Reading a binder's interface with Ribonuclease VapC

An arginine, long and positively charged, stands beside a patch of leucines and methionines on Ribonuclease VapC, the target of this 70-residue minibinder. All structures and binding outcomes here are computational predictions, not experimental measurements.

Target sequence: MFIDASAFCAVLLGEPERDLLLEQMISASHAYTSAIAVWETVRALSREADREIQQASMMVETLVDAIDAELVAIGMAEQRLAVEAFERFGKGRHPAALNMGDCFAYACARRLNVPLLFKGNDFSRTDIGVVG

Starting binder: MREYDRLDARETLALFEEALKEGDRIAAILAIVYYMPGFDPDEDEESEEQRAARERLLRLREEYLERRAQ

Predicted starting complex, target first:
């Protein structure tokens, strides 16, 4: 599975879905994420939980390490798929309203041919395979 | 839902050791994710018991993270 920032945020902010999402992360045969998802999660923690950036970064890196998630590289193939995702599902263009980070999560999941783990409804209006 | 945020080293170590003993991976991960060893608003000082707990917690955390990478 590919793990979007929204799922990491739900765990680290202690949202009602925390334990369910964390169980899904540790039950996966292979967990992926990206530097962009990690970065987005750090920013959200610092803003929503009033944490220092370095502390938020340590939390996210510890979680990624503890679930044994692999950070996939983002290159031209991922960039092209993210641009395509924005054209099809982007904010201001489609009801899914994907932002930049969403488009890259979509692109990485597509390139790996794996389902996406997320919280919320943005990706549910796309053609991406979903976890659970 | 159990709260893991803002615990001191002794409280965190107790939760982490309990989780390890029970094989509760969710509890183990949550215990170590929220622990902030360099963030202590109490300026008084770290007691010998808290220092010992912190040192043990950090060793066990490192071992835990290494073992799951198999």
């Amino acid at each position: 599975m590919f793990i979007d920032a929204s799922a990491f945020c739900a765990v680290l902010l202690g949202e009602p879905e925390r334990d369910l999402l964390l169980e899904q992360m540790i039950s996966a045969s292979h967990a992926y994420t990206s530097a962009i998802a990690v970065w987005e999660t750090v920013r959200a923690l610092s803003r929503e939980a009033d944490r220092e950036i370095q502390q938020a970064s340590m939390m996210v890196e510890t979680l990624v390490d503890a679930i044994d998630a692999e950070l996939v590289a983002i290159g031209m193939a991922e960039q092209r798929l993210a641009v395509e995702a924005f054209e099809r599902f982007g904010k201001g263009r489609h009801p899914a309203a994907l932002n930049m980070g969403d488009c890259f999560a979509y692109a990485c999941a597509r390139r790996l041919n794996v389902p996406l783990l997320f919280k919320g409804n943005d990706f549910s209006r796309t053609d991406i395979g979903v976890v659970g | 839902m159990r709260e893991y945020d803002r615990l001191d080293a002794r409280e965190t170590l107790a939760l982490f050791e309990e989780a390890l003993k029970e094989g509760d991976r969710i509890a183990a991960i949550l215990a170590i994710v929220y622990y902030m060893p360099g963030f202590d608003p109490d300026e008084d000082e770290e007691s010998e018991e808290q220092r010992a707990a912190r040192e043990r917690l950090l060793r066990l955390r490192e071992e835990y993270l290494e073992r799951r990478a198999q």

That arginine is the target's Arg18, and the binder's N-terminal loop begins against it. The binder's second helix lies across target Leu12, Leu22, Met59 and Thr62. Each candidate mutates the current lead, initially the starting binder.

What does Y34F do in the second helix? The candidate ranks better and becomes the current lead. Binder Tyr34 hydrogen-bonds to the backbone of target Val11 and Leu12, while Phe34 gives up those bonds and keeps the packing against Leu12 and Met59. A plain ring may suit this greasy spot because it has no hydroxyl to strip of water.

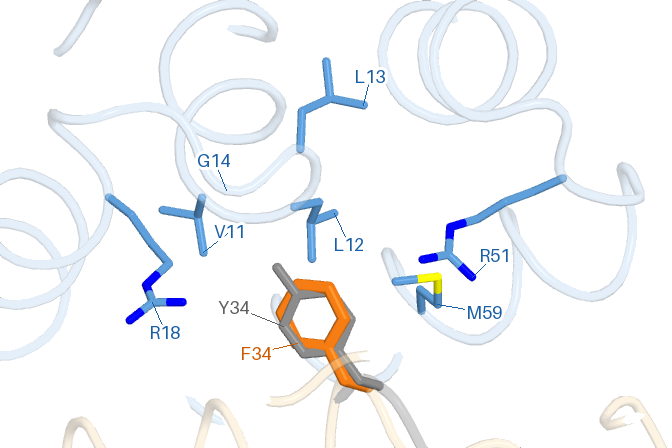
Y34F near target Val11, Leu12 and Met59, with the old side chain gray, the new one orange and the target blue. In every panel, a dashed line is a polar contact in that particular model; the text goes by what most predictions agree on, which may be fewer bonds.

How do V33Y, F34M, F39Y and L65Y fare together? Predicted binding is far weaker, and the model cannot place the binder reliably. In the lead, binder Val33 fits against target Thr62 and Leu63, where tyrosine may be too bulky. The ring at 34 also disappears, and residues beside target Gln55 and Ala66 grow, so the cause is unresolved.

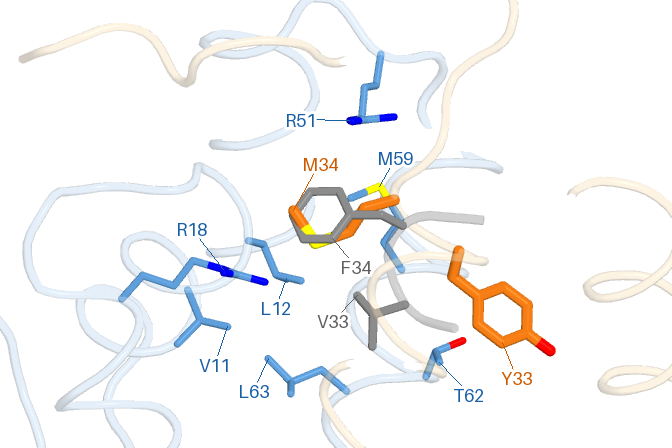
F34M and V33Y near target Leu12, Met59, Thr62 and Leu63.

What about M1I, Y4H, F34W and L65S? They are expected to hurt greatly, and no dependable pose emerges. The first two alter binder residues resting on target Arg18. Tryptophan may crowd target Leu12 and Met59, while serine offers less surface to target Asp65 and Ala66.

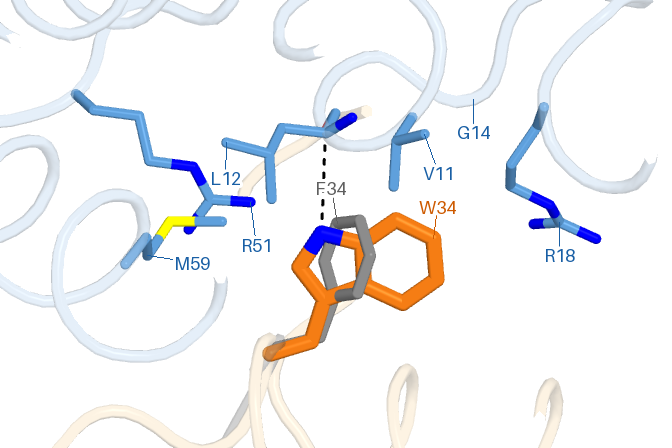
F34W near target Leu12 and Met59.

Does I26L, in the second helix, matter? It is predicted to be harmless, ranking about the same, and the current lead stays. The leucine keeps target Leu22 but trades target Glu23 and Ile26 for Asp19, while binder Arg25 gains a hydrogen bond to the backbone of target Ala66. The two similarly sized side chains seem interchangeable here.

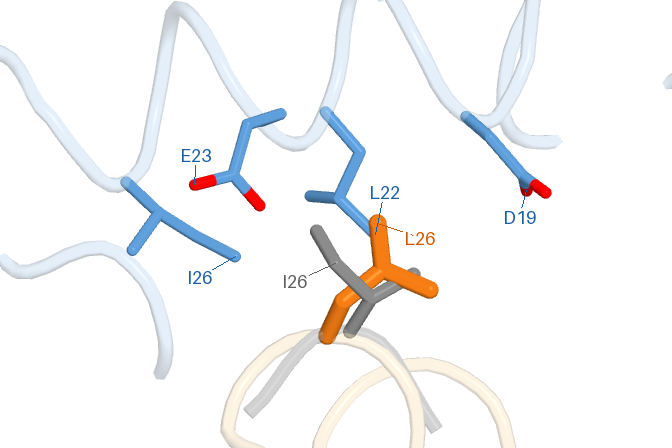
I26L near target Asp19, Leu22, Glu23 and Ile26.

And if I26L comes with R25L, L30V and F34L? This candidate is far inferior by the score, and its placement is uncertain. Since I26L alone is neutral, suspicion falls on its companions. They remove a side chain that hydrogen-bonds to the backbone of target Ile26, shorten the one touching target Arg18 and Leu22, and take away the ring at 34.

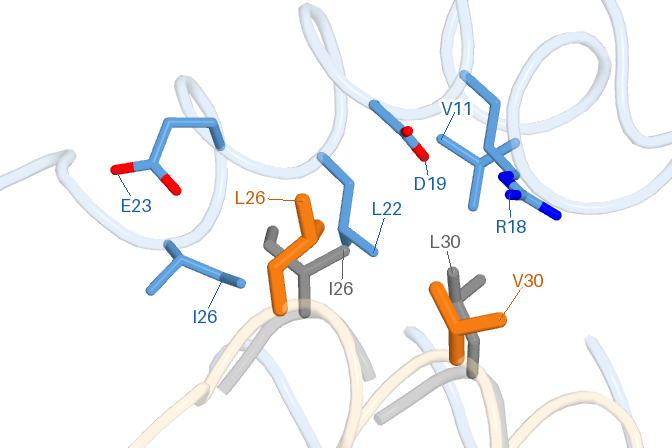
I26L and L30V near target Arg18, Asp19 and Leu22.

What follows from R25Q, I29Q, M36H and F39L? The set ranks far worse, with no trustworthy pose. Binder Ile29 normally meets target Leu22 and Ala66, nonpolar neighbors that probably suit glutamine poorly. Contacts with target Ile26, Gln55 and Met59 are also at stake, so that explanation is tentative.

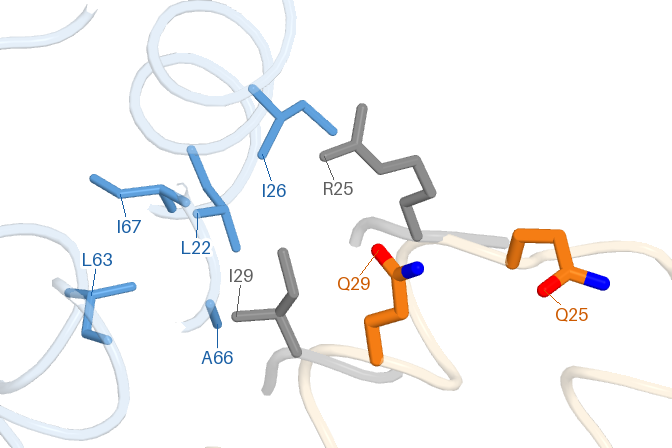
I29Q and R25Q, overlaid on the lead's pose near target Leu22, Ile26 and Ala66.

What does M1R do at the binder's N-terminus? Here it is predicted to be very harmful. Binder Met1 rests against target Gly14 and Arg18, whereas Arg1 finds no lasting partner and the binder shifts position. In this sequence context, the arginine apparently fails to replace that packing.

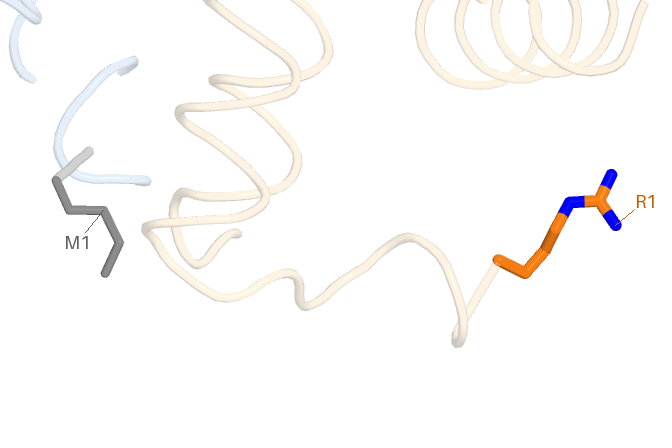
M1R, with the earlier binder overlaid on the new pose and no target residue near enough to draw.

How does the lead respond to D5H, R25M, I29V and F34Y? Predicted binding is much weaker. Binder His5 only grazes target Arg51, losing the aspartate's salt bridge, and Met25 loses the hydrogen bond to target Ile26. Val29 still packs, and Tyr34 regains a backbone bond to target Leu12, but that reversal undoes an earlier gain. Binder Arg2 and Tyr4 also release target Arg18, so a loosened N-terminal loop may outweigh new contacts near target Ala66.

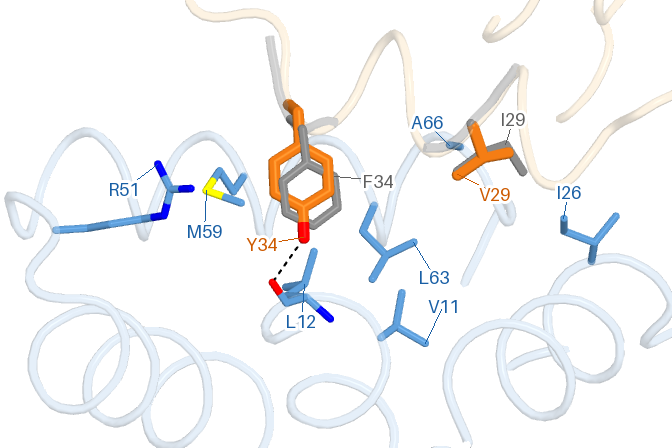
F34Y and I29V near target Leu12, Ile26, Met59 and Ala66.

What do R25N, I26L, M36D and F39E do together? This candidate is superior by the score, and all four carry forward into the current lead. Binder Asn25 still touches target Ile26, without the hydrogen bond, and Leu26 spans target Asp19, Leu22 and Glu23. Asp36 keeps target Gln55 but loses Met59, and Glu39 has no lasting contact. Binder Ile29 gains target Ile26, and Arg68 bonds to the backbone of target Ala66. Better seating at that end may explain the gain, though no single mutation can claim it.

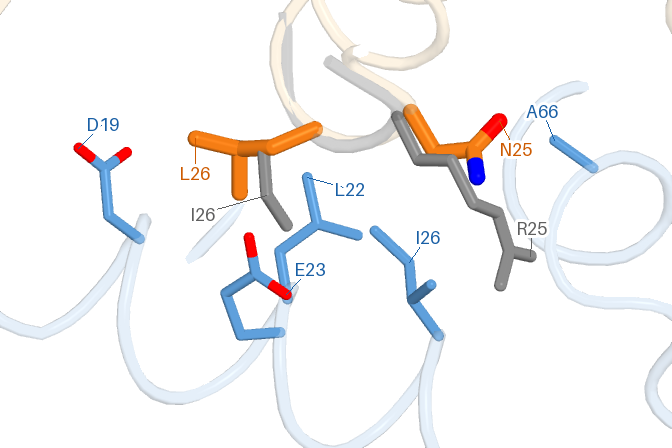
I26L and R25N near target Asp19, Leu22, Glu23 and Ile26.

What happens with M1R, R2N, L26F and F34E? The combination ranks far worse and yields no credible pose. Glutamate at 34 would press a charge against target Leu12 and Met59, a likely cost. The other mutations disturb residues beside target Arg18 and add bulk near Leu22.

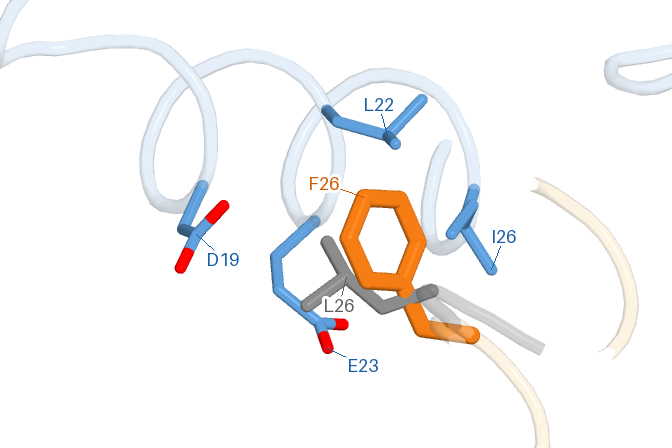
L26F, overlaid on the lead's pose near target Asp19, Leu22 and Glu23.

Does E46M, in a binder loop, make a difference? It is expected to hurt badly, leaving the binder's placement in doubt. Binder Glu46 has no persistent partner on the target, so the contacts do not explain this result.

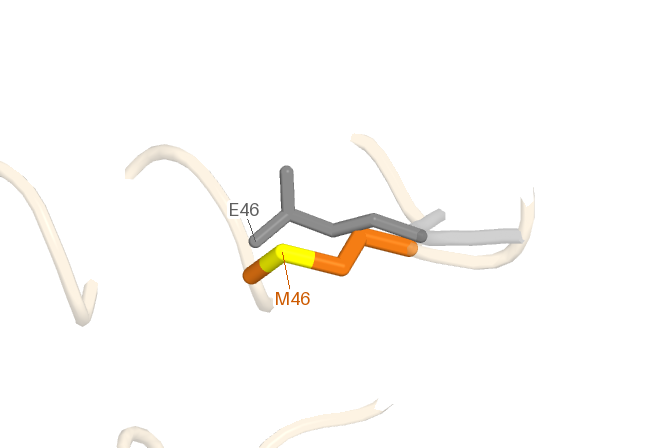
E46M, overlaid on the lead's pose with no target residue near enough to draw.

What comes of M1R with F16M, I32M and R59E? Predicted binding is stronger, and this becomes the current lead. Binder Arg1 now hydrogen-bonds to the backbone of target Gly14 and Glu15 and lies against Arg18 despite their like charges. Binder Glu3 gains a salt bridge to Arg18, and Asp5 adds a backbone bond to target Arg51, although Arg6 comes near that positive charge. Met32 keeps the contact with target Thr62, while binder positions 16 and 59 stay off the interface. Since M1R alone hurts an earlier lead, its effect seems to depend on the surrounding sequence.

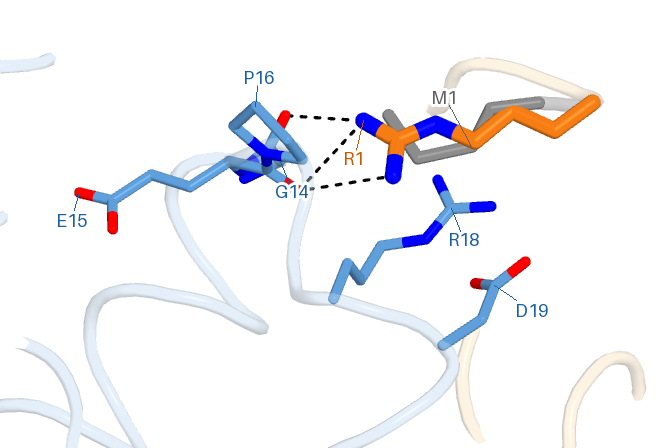
M1R near target Gly14, Glu15 and Arg18.

How do N25L, V33A, D36T and A69L compare? They are predicted to be strongly harmful. Binder Ala33 only brushes target Met59, Thr62 and Leu63, which valine packs against, probably leaving a gap. Leu25 keeps target Ile26, Thr36 moves from target Gln55 to Met59, and Leu69 holds nothing. The binder's Glu3 salt bridge and Asp5 backbone bond also vanish, which may contribute.

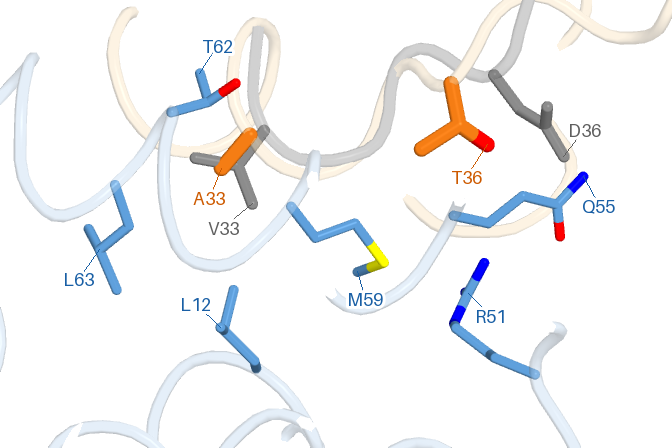
V33A and D36T near target Gln55, Met59, Thr62 and Leu63.

What is the effect of L30M, V33L, Y35W and D36S? The candidate is much inferior by the score, with no reliable pose. Leucine may overfill the space that binder Val33 occupies. However, the residue against target Arg18 and Leu22 changes too, as do both loop residues beside target Gln55.

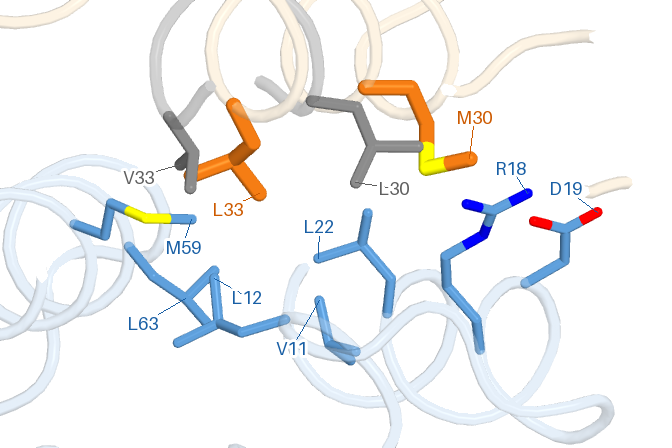
V33L and L30M near target Arg18, Leu22, Met59 and Leu63.

How about R1G, L26V, Y35Q and D36N? Predicted binding is far weaker, and the model settles on no convincing arrangement. Glycine has no side chain to reach target Gly14, Glu15 or Arg18, and valine may fall short of Asp19 and Glu23. Both binder residues at target Gln55 change as well, so the blame cannot be assigned.

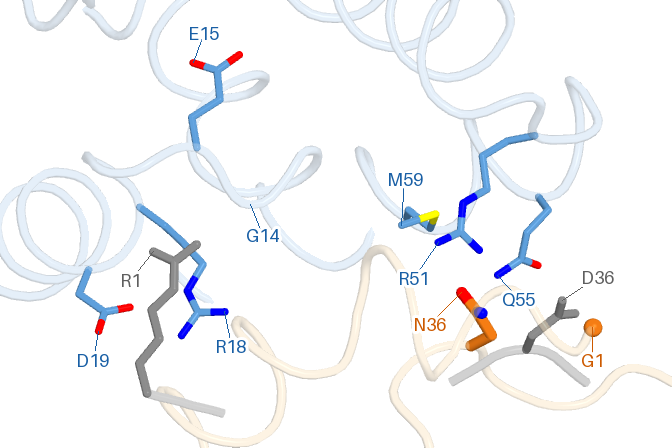
R1G and D36N, overlaid on the lead's pose near target Gly14, Arg18 and Gln55.

What do Y4F, N25L, L26I and Y35F bring? This set ranks much worse. Binder Leu25 and Ile26 keep their predecessors' contacts, but Phe4 scarcely reaches target Arg18 and Phe35 loses the backbone hydrogen bond to target Gln55. The Glu3 salt bridge and Asp5 backbone bond go too. New bonds from the binder's third helix to target Ala66 and Ile67 apparently cannot compensate.

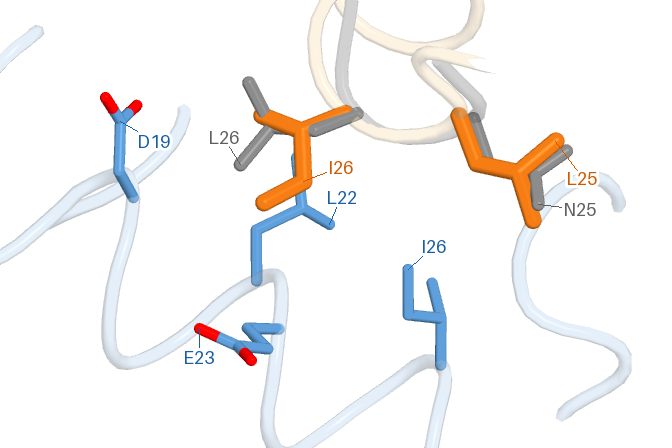
L26I and N25L near target Asp19, Leu22, Glu23 and Ile26.

How do Y4F, D5I, R6T and P37M turn out? They are expected to hurt severely, and the pose is uncertain. Threonine removes a positive charge near target Arg51, but isoleucine forfeits the salt bridge to it, plausibly the larger effect. The binder residues against target Arg18 and Met58 also change.

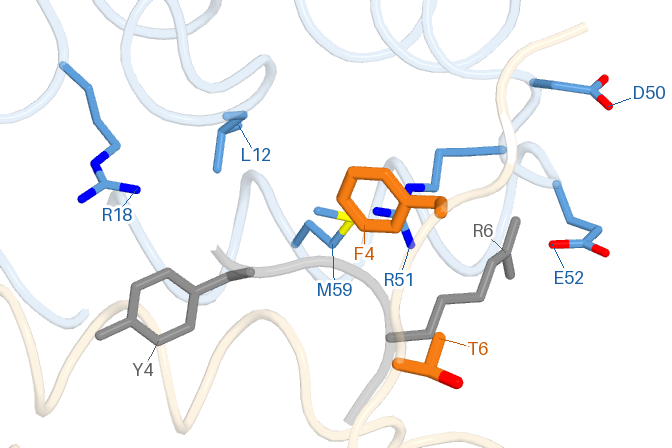
Y4F and R6T, overlaid on the lead's pose near target Arg18, Asp50 and Arg51.

The best design overall combines Y34F with R25N, I26L, M36D and F39E, followed by M1R, F16M, I32M and R59E. It ranks far better than the start, and its interface is predicted with confidence.

Final binder: RREYDRLDARETLALMEEALKEGDNLAAILAMVFYDPGEDPDEDEESEEQRAARERLLELREEYLERRAQ

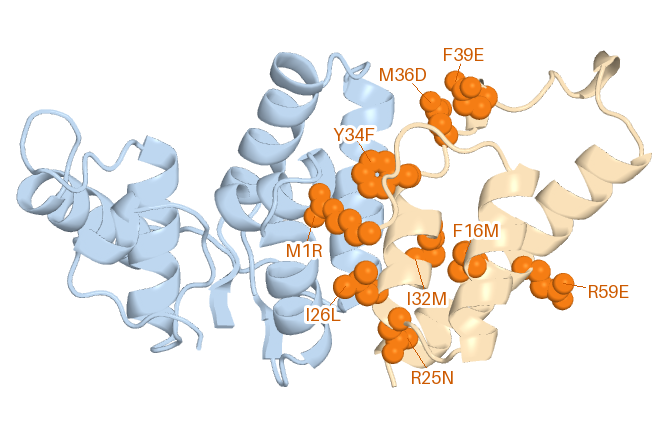
The final complex, with the target pale blue, the binder pale orange and side chains that differ from the start as orange spheres.

The predictions favor a nonpolar second helix on the binder: Phe34 against target Leu12 and Met59, a mid-sized Val33 against Thr62 and Leu63, and Ile29, Leu30 and leucine or isoleucine at 26 around target Leu22. They also favor an N-terminal loop that holds both target arginines, with Glu3 and Tyr4 at Arg18 and Asp5 at Arg51. Arginine at binder position 1 fits only in some contexts, while positions 25, 36 and 39 can accept polar side chains.

They disfavor tyrosine at binder position 34 and methionine at 46. On less certain evidence from grouped mutations, they also argue against other replacements for Phe34, resizing Val33, making position 29 polar, and removing Asp5, Tyr4 or Tyr35.